# Antibody mutations against a Xanthobacter 2Fe-2S iron-sulfur cluster-binding protein

Target sequence: MARFTVETRSGDRQEVSGRDGASLLKAIRKGGIEELTAQCGGGCACATCHVFVTFPAGLAAPQISPGESRMLATSAARSLASRLACQLKLEPAMEGMVVVIAPGEPGSF

Starting Fv, with heavy (HC) and light (LC) chains each numbered sequentially: VH: QVQLKESGPGLVAPSQSLSITCTVSGFSLTSYAVHWVRQPPGKGLEWLGVIYLKGNTRYNSALMSRLSINRDNSKSQVFLKLNSLQTDDTAIYYCARGGYGGGRYFDYWGQGTLVTVSA VL: DIQMTQSPASLSASVGETVTITCRASENIIDFLAWYQHKQGKSPQLLVYNMIKLAEGVPSRFSGSGSGTQFSLKINSLQPEDFGSYYCQHYHDIPYTFGGGTKLEIK

Computed backbone of the complex, before any changes:
Amino acid sequence: MARFTVETRSGDRQEVSGRDGASLLKAIRKGGIEELTAQCGGGCACATCHVFVTFPAGLAAPQISPGESRMLATSAARSLASRLACQLKLEPAMEGMVVVIAPGEPGSF
Amino acid sequence: QVQLKESGPGLVAPSQSLSITCTVSGFSLTSYAVHWVRQPPGKGLEWLGVIYLKGNTRYNSALMSRLSINRDNSKSQVFLKLNSLQTDDTAIYYCARGGYGGGRYFDYWGQGTLVTVSA
Amino acid sequence: DIQMTQSPASLSASVGETVTITCRASENIIDFLAWYQHKQGKSPQLLVYNMIKLAEGVPSRFSGSGSGTQFSLKINSLQPEDFGSYYCQHYHDIPYTFGGGTKLEIK
């Protein structure tokens, strides 16, 4: 179980928790935060579940696969903190991390 | 294209309230956050606060609840109100657009409006 | 509050030179750092966001770099239009604070 903070695009902060091995995307959506979507269904074929993650001190950021990196590269908002929420599996060491939902993509409206 | 323009009173007496209007064009207030920043004469830039896409606000805690930000989406306007003015509130006041979808850096700025707080 | 310490406060250089401006954050801000150019009598203009990304229309002679708490803006082959003031800004947490500025003057 990891308990962590999610900041929405409107600047609101909410505590979310999730079980070990659950995807970060599913935990955030189960917490009632519907603005984080995954148009590809979590298959690492889009960047709509883009978040910024600040991991707790002392935790090395989990590896980003080449597929995740390739999808993140399509986003003008990409940061060193960028992850696809569908690709990050929760573990206890993530307790207290801060997750910020990335800006929506230009031209999506 | 994308434009922001501040309109303010110019000169205001101490202890009164400041009201500044930011009129925007080329984008929707429901798609971009709008921030307020000021620059006192001869000093650096100070972030004041933000109104987000859904109309909720966050403020610089240093302003101690003297500040409010509101908007009228149908008129494409954002309003800054600063109460209990002192002479050190003299500054150029800017409104600025946050990046698309609520980004936290400022990609377009207004030209600024000078407000002088003096007896 | 995260403090941004910017140096130098002023800098003189000639057209064609390369200059570097630095900014230090009091806390780790990852890469949530922007650089702005501010010419007297005008509004600030975004140059760099997310530490390294150039804003639309910004010449490639501008570049950002850094890590966590230490950041730099480099301007290669200075042009006459590059003289003015430069500010860093973090957007890791509210309040978003600015460095004290660097005035870049023609030598």

All structures and binding effects here are computed, not measured.

## HC G101L and LC D31E

What is the binding verdict on this pair?

Result: Unfavorable, with much weaker predicted binding. In the template, the best design so far, LC D31 (CDR-L1) hydrogen-bonds to target S79 and the L80 backbone, while HC G101 (CDR-H3) grazes target R9, P103 and G104. Both replacements are larger, but the candidate has no reliable pose to show which is responsible.

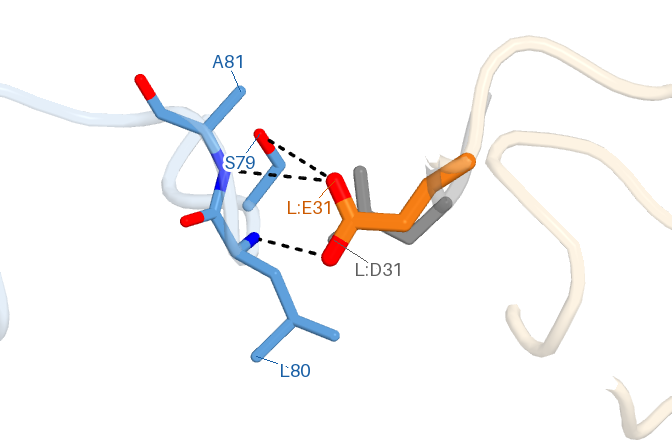
LC D31E beside target S79, L80 and A81, with the old side chain gray, the new orange and the target blue. Each close-up shows one of several predicted models, with close polar atoms joined by dashes; the discussion ignores those that don't recur across predictions.

## HC Y52S

Will HC Y52S let the binder engage the target more strongly?

Result: No, less strongly, the model predicts. The CDR-H2 tyrosine lies against target S10 and G11, whereas serine reaches only S10, suggesting that the ring's breadth matters. LC Y49 and K53 also lose contacts with target A76 and R78.

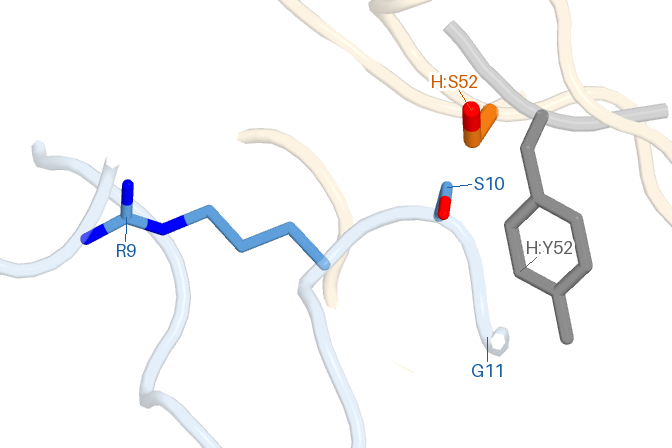
HC Y52S beside target R9, S10 and G11.

## HC N56H, HC R58S and LC D31Y

If we swap these in, does the binder hold on any differently?

Result: Yes, its predicted hold is far weaker. In CDR-H2, HC N56 normally hydrogen-bonds to target D12 and the S10 backbone, and HC R58 to the G11 backbone. Replacing these along with LC D31 alters polar anchors on both chains, and no dependable pose emerges.

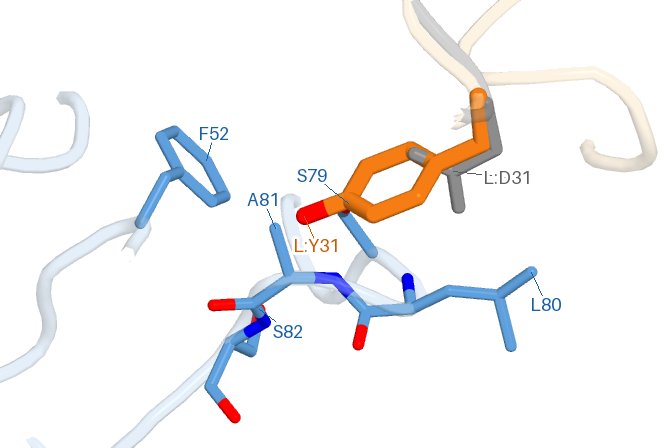
LC D31Y, overlaid on the template's pose, near target F52, S79, L80, A81 and S82.

## LC F32L and LC Y49L

Is this candidate expected to keep, gain or lose binding?

Result: Likely to lose a great deal. In the template, LC F32 (CDR-L1) rests against target F52 and A81, and framework LC Y49 hydrogen-bonds to the target A76 backbone. Leucine offers neither a ring nor a hydroxyl. The pose is uncertain, and either loss could matter.

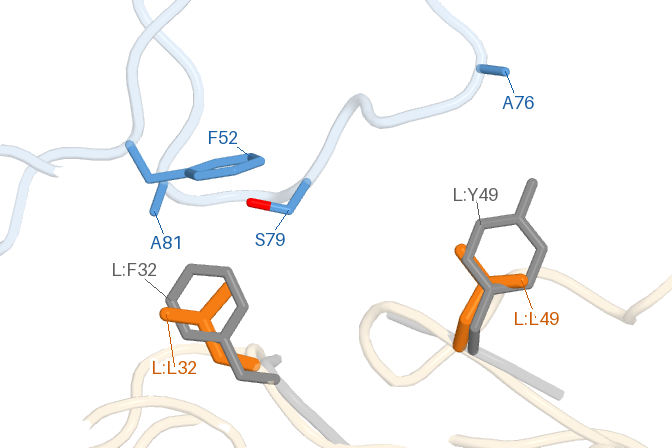
LC F32L and Y49L near target F52, A76, S79 and A81.

## LC D31N

Where does LC D31N land relative to the template?

Result: Far below it in predicted binding, with no trustworthy pose. Asparagine keeps aspartate's size but drops the charge and turns an acceptor into a donor. Together with the glutamate and tyrosine candidates, this suggests that target S79 and L80 need a short carboxylate.

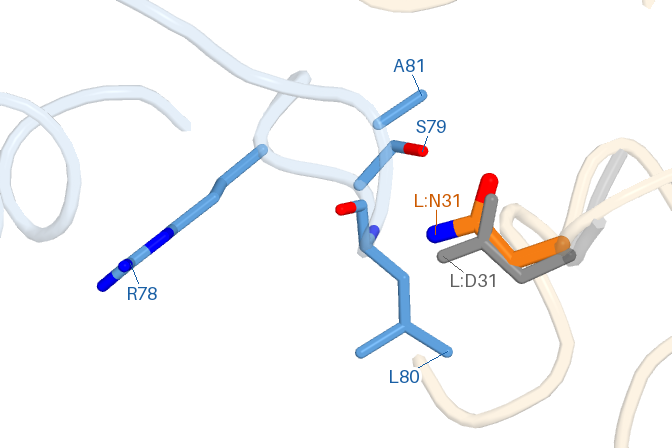
LC D31N, overlaid on the template's pose, near target R78, S79, L80 and A81.

## HC G103F, HC R104I and LC F32L

Would this combination count as affinity-maturing?

Result: No, it sharply erodes predicted affinity. In the template's CDR-H3, HC G103 skims target P103, and HC R104 skims target E7 and V100. The candidate adds bulk, removes a charge and loses the LC F32 ring. Without a settled pose, these effects cannot be separated.

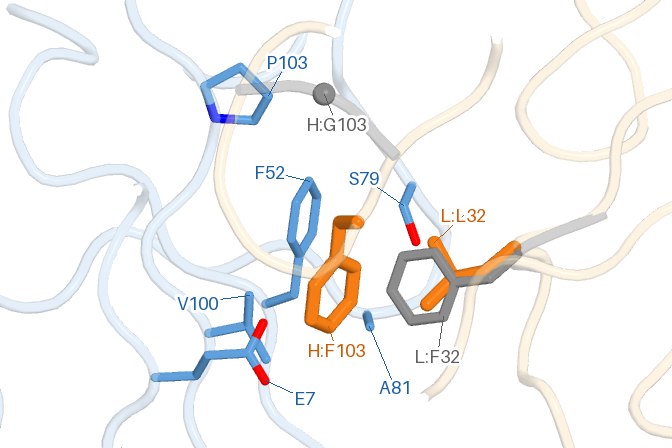
HC G103F and LC F32L, overlaid on the template's pose, near target E7, F52, S79, A81, V100 and P103.

## LC K53R

What is the binding verdict on LC K53R?

Result: Favorable, with stronger predicted binding, so this becomes the template. The CDR-L2 lysine packs against target R78, while arginine lightly touches target S75, A76 and R78. Its extra hydrogen-bond donors may suit this loop's backbone, though such faint contacts do not explain the gain.

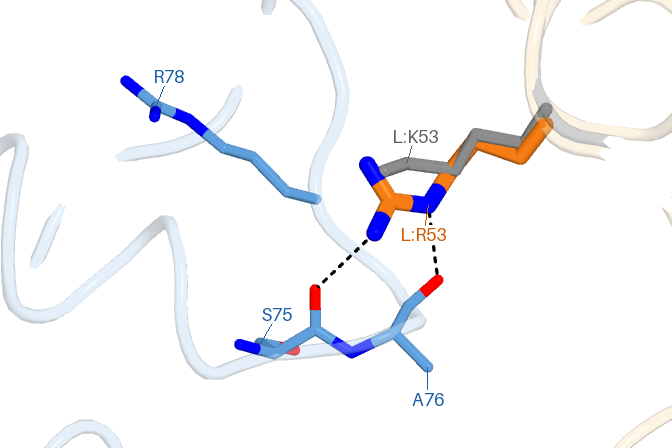
LC K53R beside target S75, A76 and R78.

## LC N50S

Will LC N50S let the binder engage the target more strongly?

Result: No, predicted binding weakens. The CDR-L2 asparagine hydrogen-bonds to the backbone of target A77 and R78. Serine merely brushes R78 and is probably too short to replace it. HC Y100 also loses its packing on target E105 and P106.

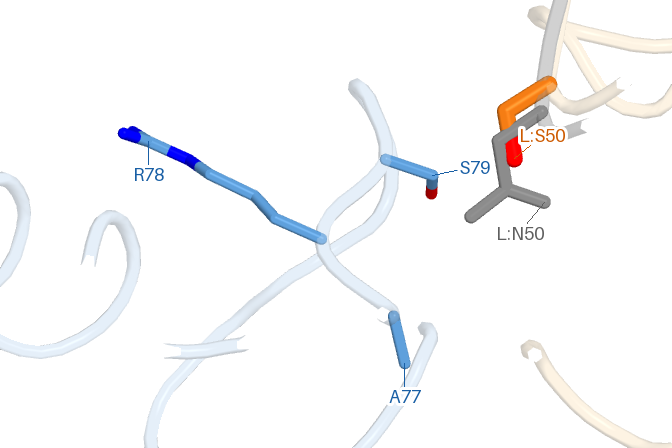
LC N50S beside target A77, R78 and S79.

## HC L53T, HC G99Y and HC G101D

With these swapped in, does the binder hold on any differently?

Result: Yes, it is predicted to hold on better and becomes the template. In CDR-H3, HC Y99 meets target P103 and E105, where glycine had no steady contact. HC D101 turns glancing contact into packing on target R9, whose charge may suit it, and a backbone-to-backbone hydrogen bond with target G104. Position 53 of CDR-H2 stays out of steady contact, but neighboring HC K54 gains a salt bridge to target E35. The credit cannot be divided.

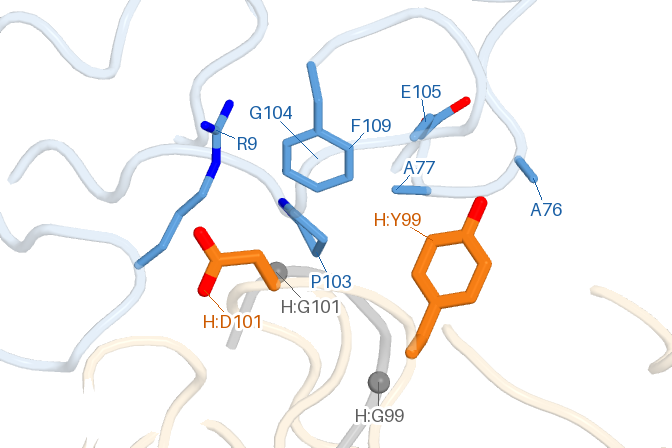
HC G101D and G99Y near target R9, A76, A77, P103, G104, E105 and F109.

## HC Y32R and HC Y100A

Should we expect this pair to keep, gain or lose binding?

Result: Likely to gain, and both mutations join the template. HC R32 (CDR-H1) hydrogen-bonds to the target P106 backbone, where tyrosine had no lasting contact. HC A100 (CDR-H3) keeps target P106 but gives up E105. HC Y99 moves from target P103 and E105 onto P106, and the HC K54 salt bridge disappears. Gathering around this proline may outweigh the losses.

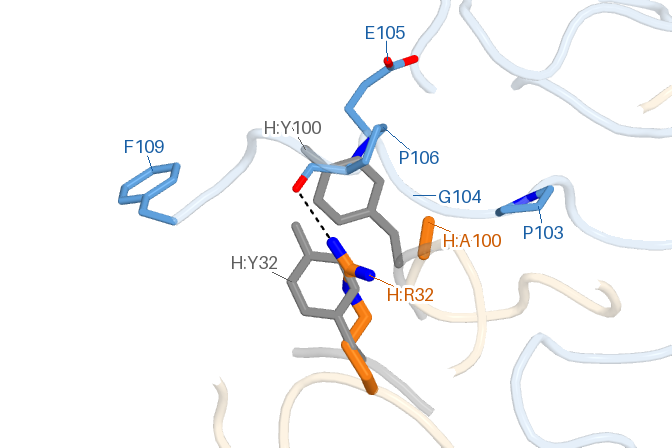
HC Y100A and Y32R near target P103, G104, E105, P106 and F109.

## HC Y52S and LC F32L

Where does this pair land relative to the template?

Result: Far below it, by prediction. HC S52 keeps target G11 and hydrogen-bonds to D12 but loses S10. LC L32 only grazes target S79, whereas phenylalanine packed against both S79 and F52. HC N56, LC N50 and LC R53 also lose hydrogen bonds to the target backbone. The drop exceeds that of HC Y52S alone, hinting that the LC ring matters, although the templates differ.

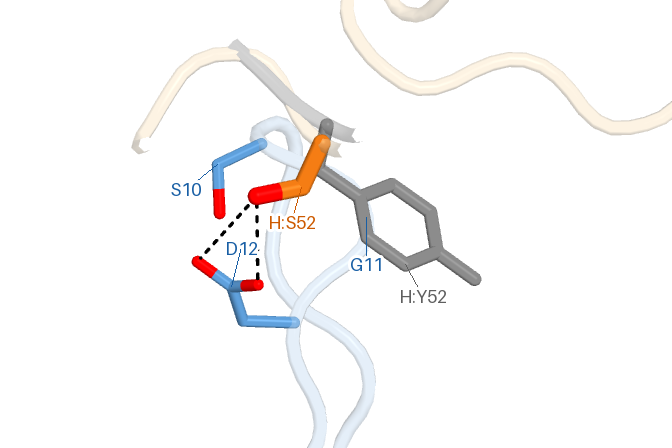
HC Y52S near target S10, G11 and D12, with the template overlaid on the candidate's pose.

## HC R104V and LC R53I

Would these mutations count as affinity-maturing?

Result: No, predicted affinity falls steeply, and no credible pose is found. In the current template, LC R53 hydrogen-bonds to the backbone of target S75 and A76, which an isoleucine side chain cannot do. HC R104 only brushes target V100, but its replacement may contribute too.

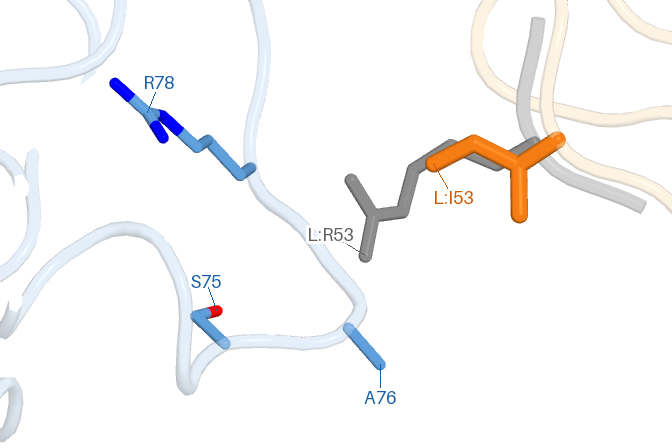
LC R53I beside target S75, A76 and R78.

## HC Y52R and LC D93F

What is the binding verdict on this pair?

Result: Unfavorable, with far weaker predicted binding. HC R52 keeps target S10, loses G11 and hydrogen-bonds to the R9 backbone, but brings its positive charge close to R9's. In CDR-L3, LC F93 trades a salt bridge with target R13 for packing on R13, V98 and V100. HC D101 loses target R9 and G104. Poorer charge matching at either site could explain the drop.

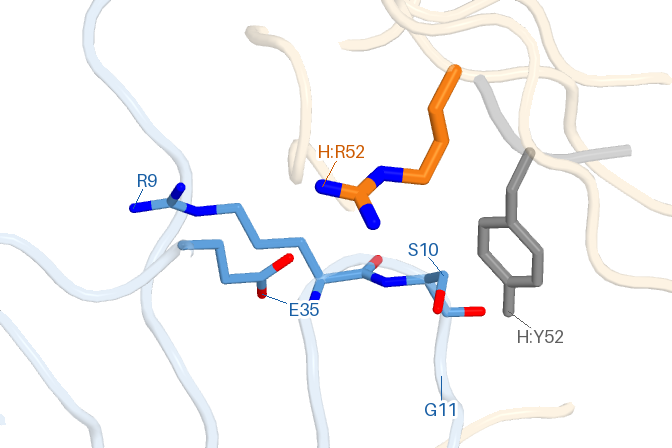
HC Y52R near target R9, S10, G11 and E35.

## HC Y99L, HC D101N and LC Y49R

Will these mutations let the binder engage the target more strongly?

Result: No, much less strongly in the model, and the pose shifts. HC L99 contacts target F109 instead of P106. HC N101 keeps target R9 but loses the G104 hydrogen bond. LC R49 retains its bond to target A76 and adds packing on F109, yet LC N50 and R53 lose bonds to the target's S75–R78 loop. New packing apparently cannot compensate.

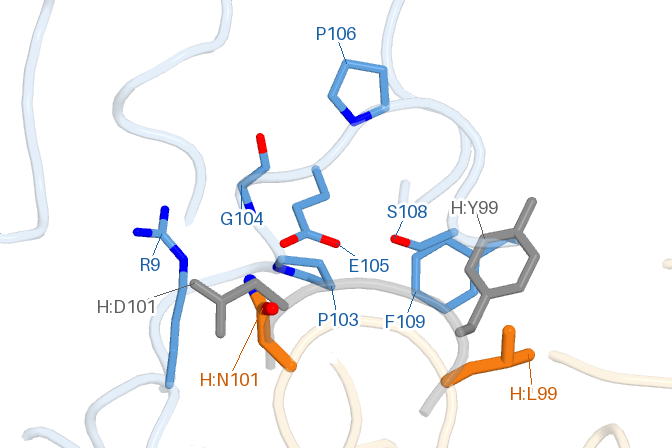
HC D101N and Y99L near target R9, P103, G104, E105, P106, S108 and F109.

## HC G103A and LC Y96F

If we swap these in, does the binder hold on any differently?

Result: Yes, its predicted hold improves, making it the template. HC A103 packs against target P103, which glycine only skimmed, and HC R32 gains a hydrogen bond to the target S108 backbone. LC position 96 (CDR-L3) has no steady contact before or after. Alanine's methyl may fill a small gap, though neither mutation is tested alone.

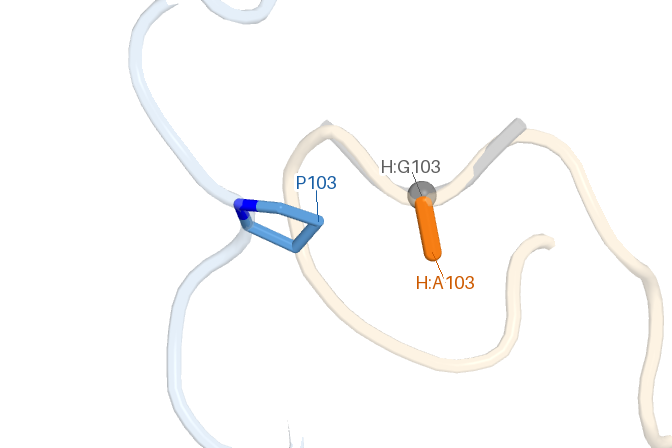
HC G103A beside target P103.

## HC G102Y and LC Y49W

Is this candidate expected to keep, gain or lose binding?

Result: Likely to lose heavily. HC Y102 (CDR-H3) packs on target P103, which glycine only grazed, but LC W49 loses the hydrogen bond and close packing with target A76. HC S31 and R32 let go of the target's P106–F109 tail, and HC R58 nears the like-charged target R13. The larger rings may displace neighboring contacts.

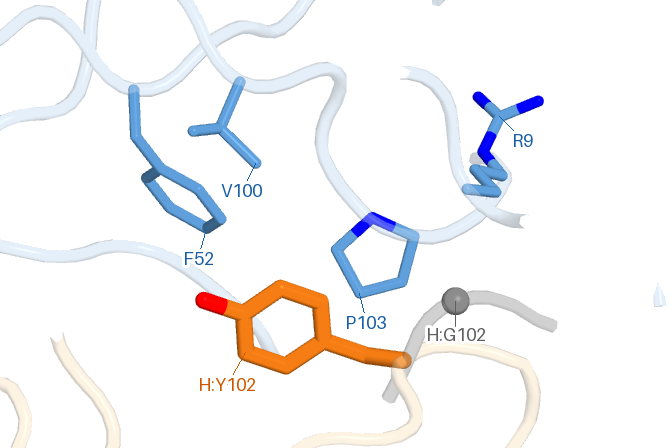
HC G102Y near target R9, F52, V100 and P103.

## The best design

The best design carries HC Y32R, L53T, G99Y, Y100A, G101D and G103A, plus LC K53R and Y96F. Its interface is confidently modelled, and its predicted binding far exceeds that of the start.

Final sequence: VH: QVQLKESGPGLVAPSQSLSITCTVSGFSLTSRAVHWVRQPPGKGLEWLGVIYTKGNTRYNSALMSRLSINRDNSKSQVFLKLNSLQTDDTAIYYCARGYADGARYFDYWGQGTLVTVSA VL: DIQMTQSPASLSASVGETVTITCRASENIIDFLAWYQHKQGKSPQLLVYNMIRLAEGVPSRFSGSGSGTQFSLKINSLQPEDFGSYYCQHYHDIPFTFGGGTKLEIK

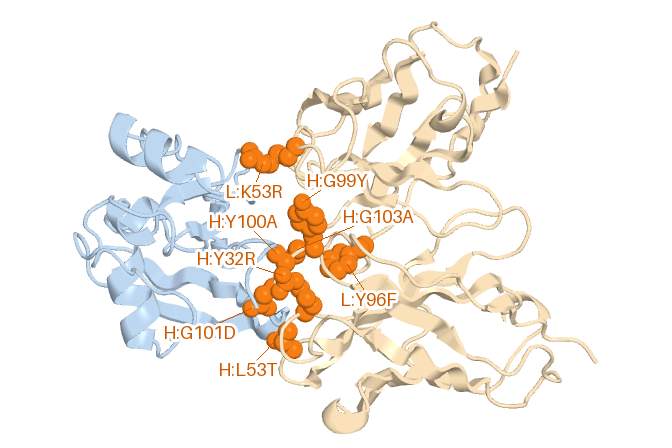
The final complex, with the target pale blue, the binder pale orange and mutated side chains as orange spheres.

## What the predictions favor

At the target's S75–L80 loop, the predictions favor polar side chains that reach the backbone: aspartate at LC 31, asparagine at LC 50 and arginine at LC 53, each supported by a single mutation. Aromatic LC Y49 and F32 also appear worth keeping against target A76 and F52, though they change only in combinations.

Target S10–D12 favors the broad ring of HC Y52, with hydrogen bonds from HC N56 and R58. In the final model, opposite charges meet the target's charged residues: HC D101 at R9, HC R104 at E7 and LC D93 at R13.

The target's P103–F109 tail seems to suit hydrogen bonds from HC R32 and the HC D101 backbone, packing from HC Y99, and small alanines at HC 100 and 103.

The predictions discourage even conservative changes at LC D31 and shortening HC Y52 or LC N50. Less certainly, they argue against large rings at HC 102 or 103, positive charge beside target R9, and trading hydrogen bonds or salt bridges for hydrophobic bulk.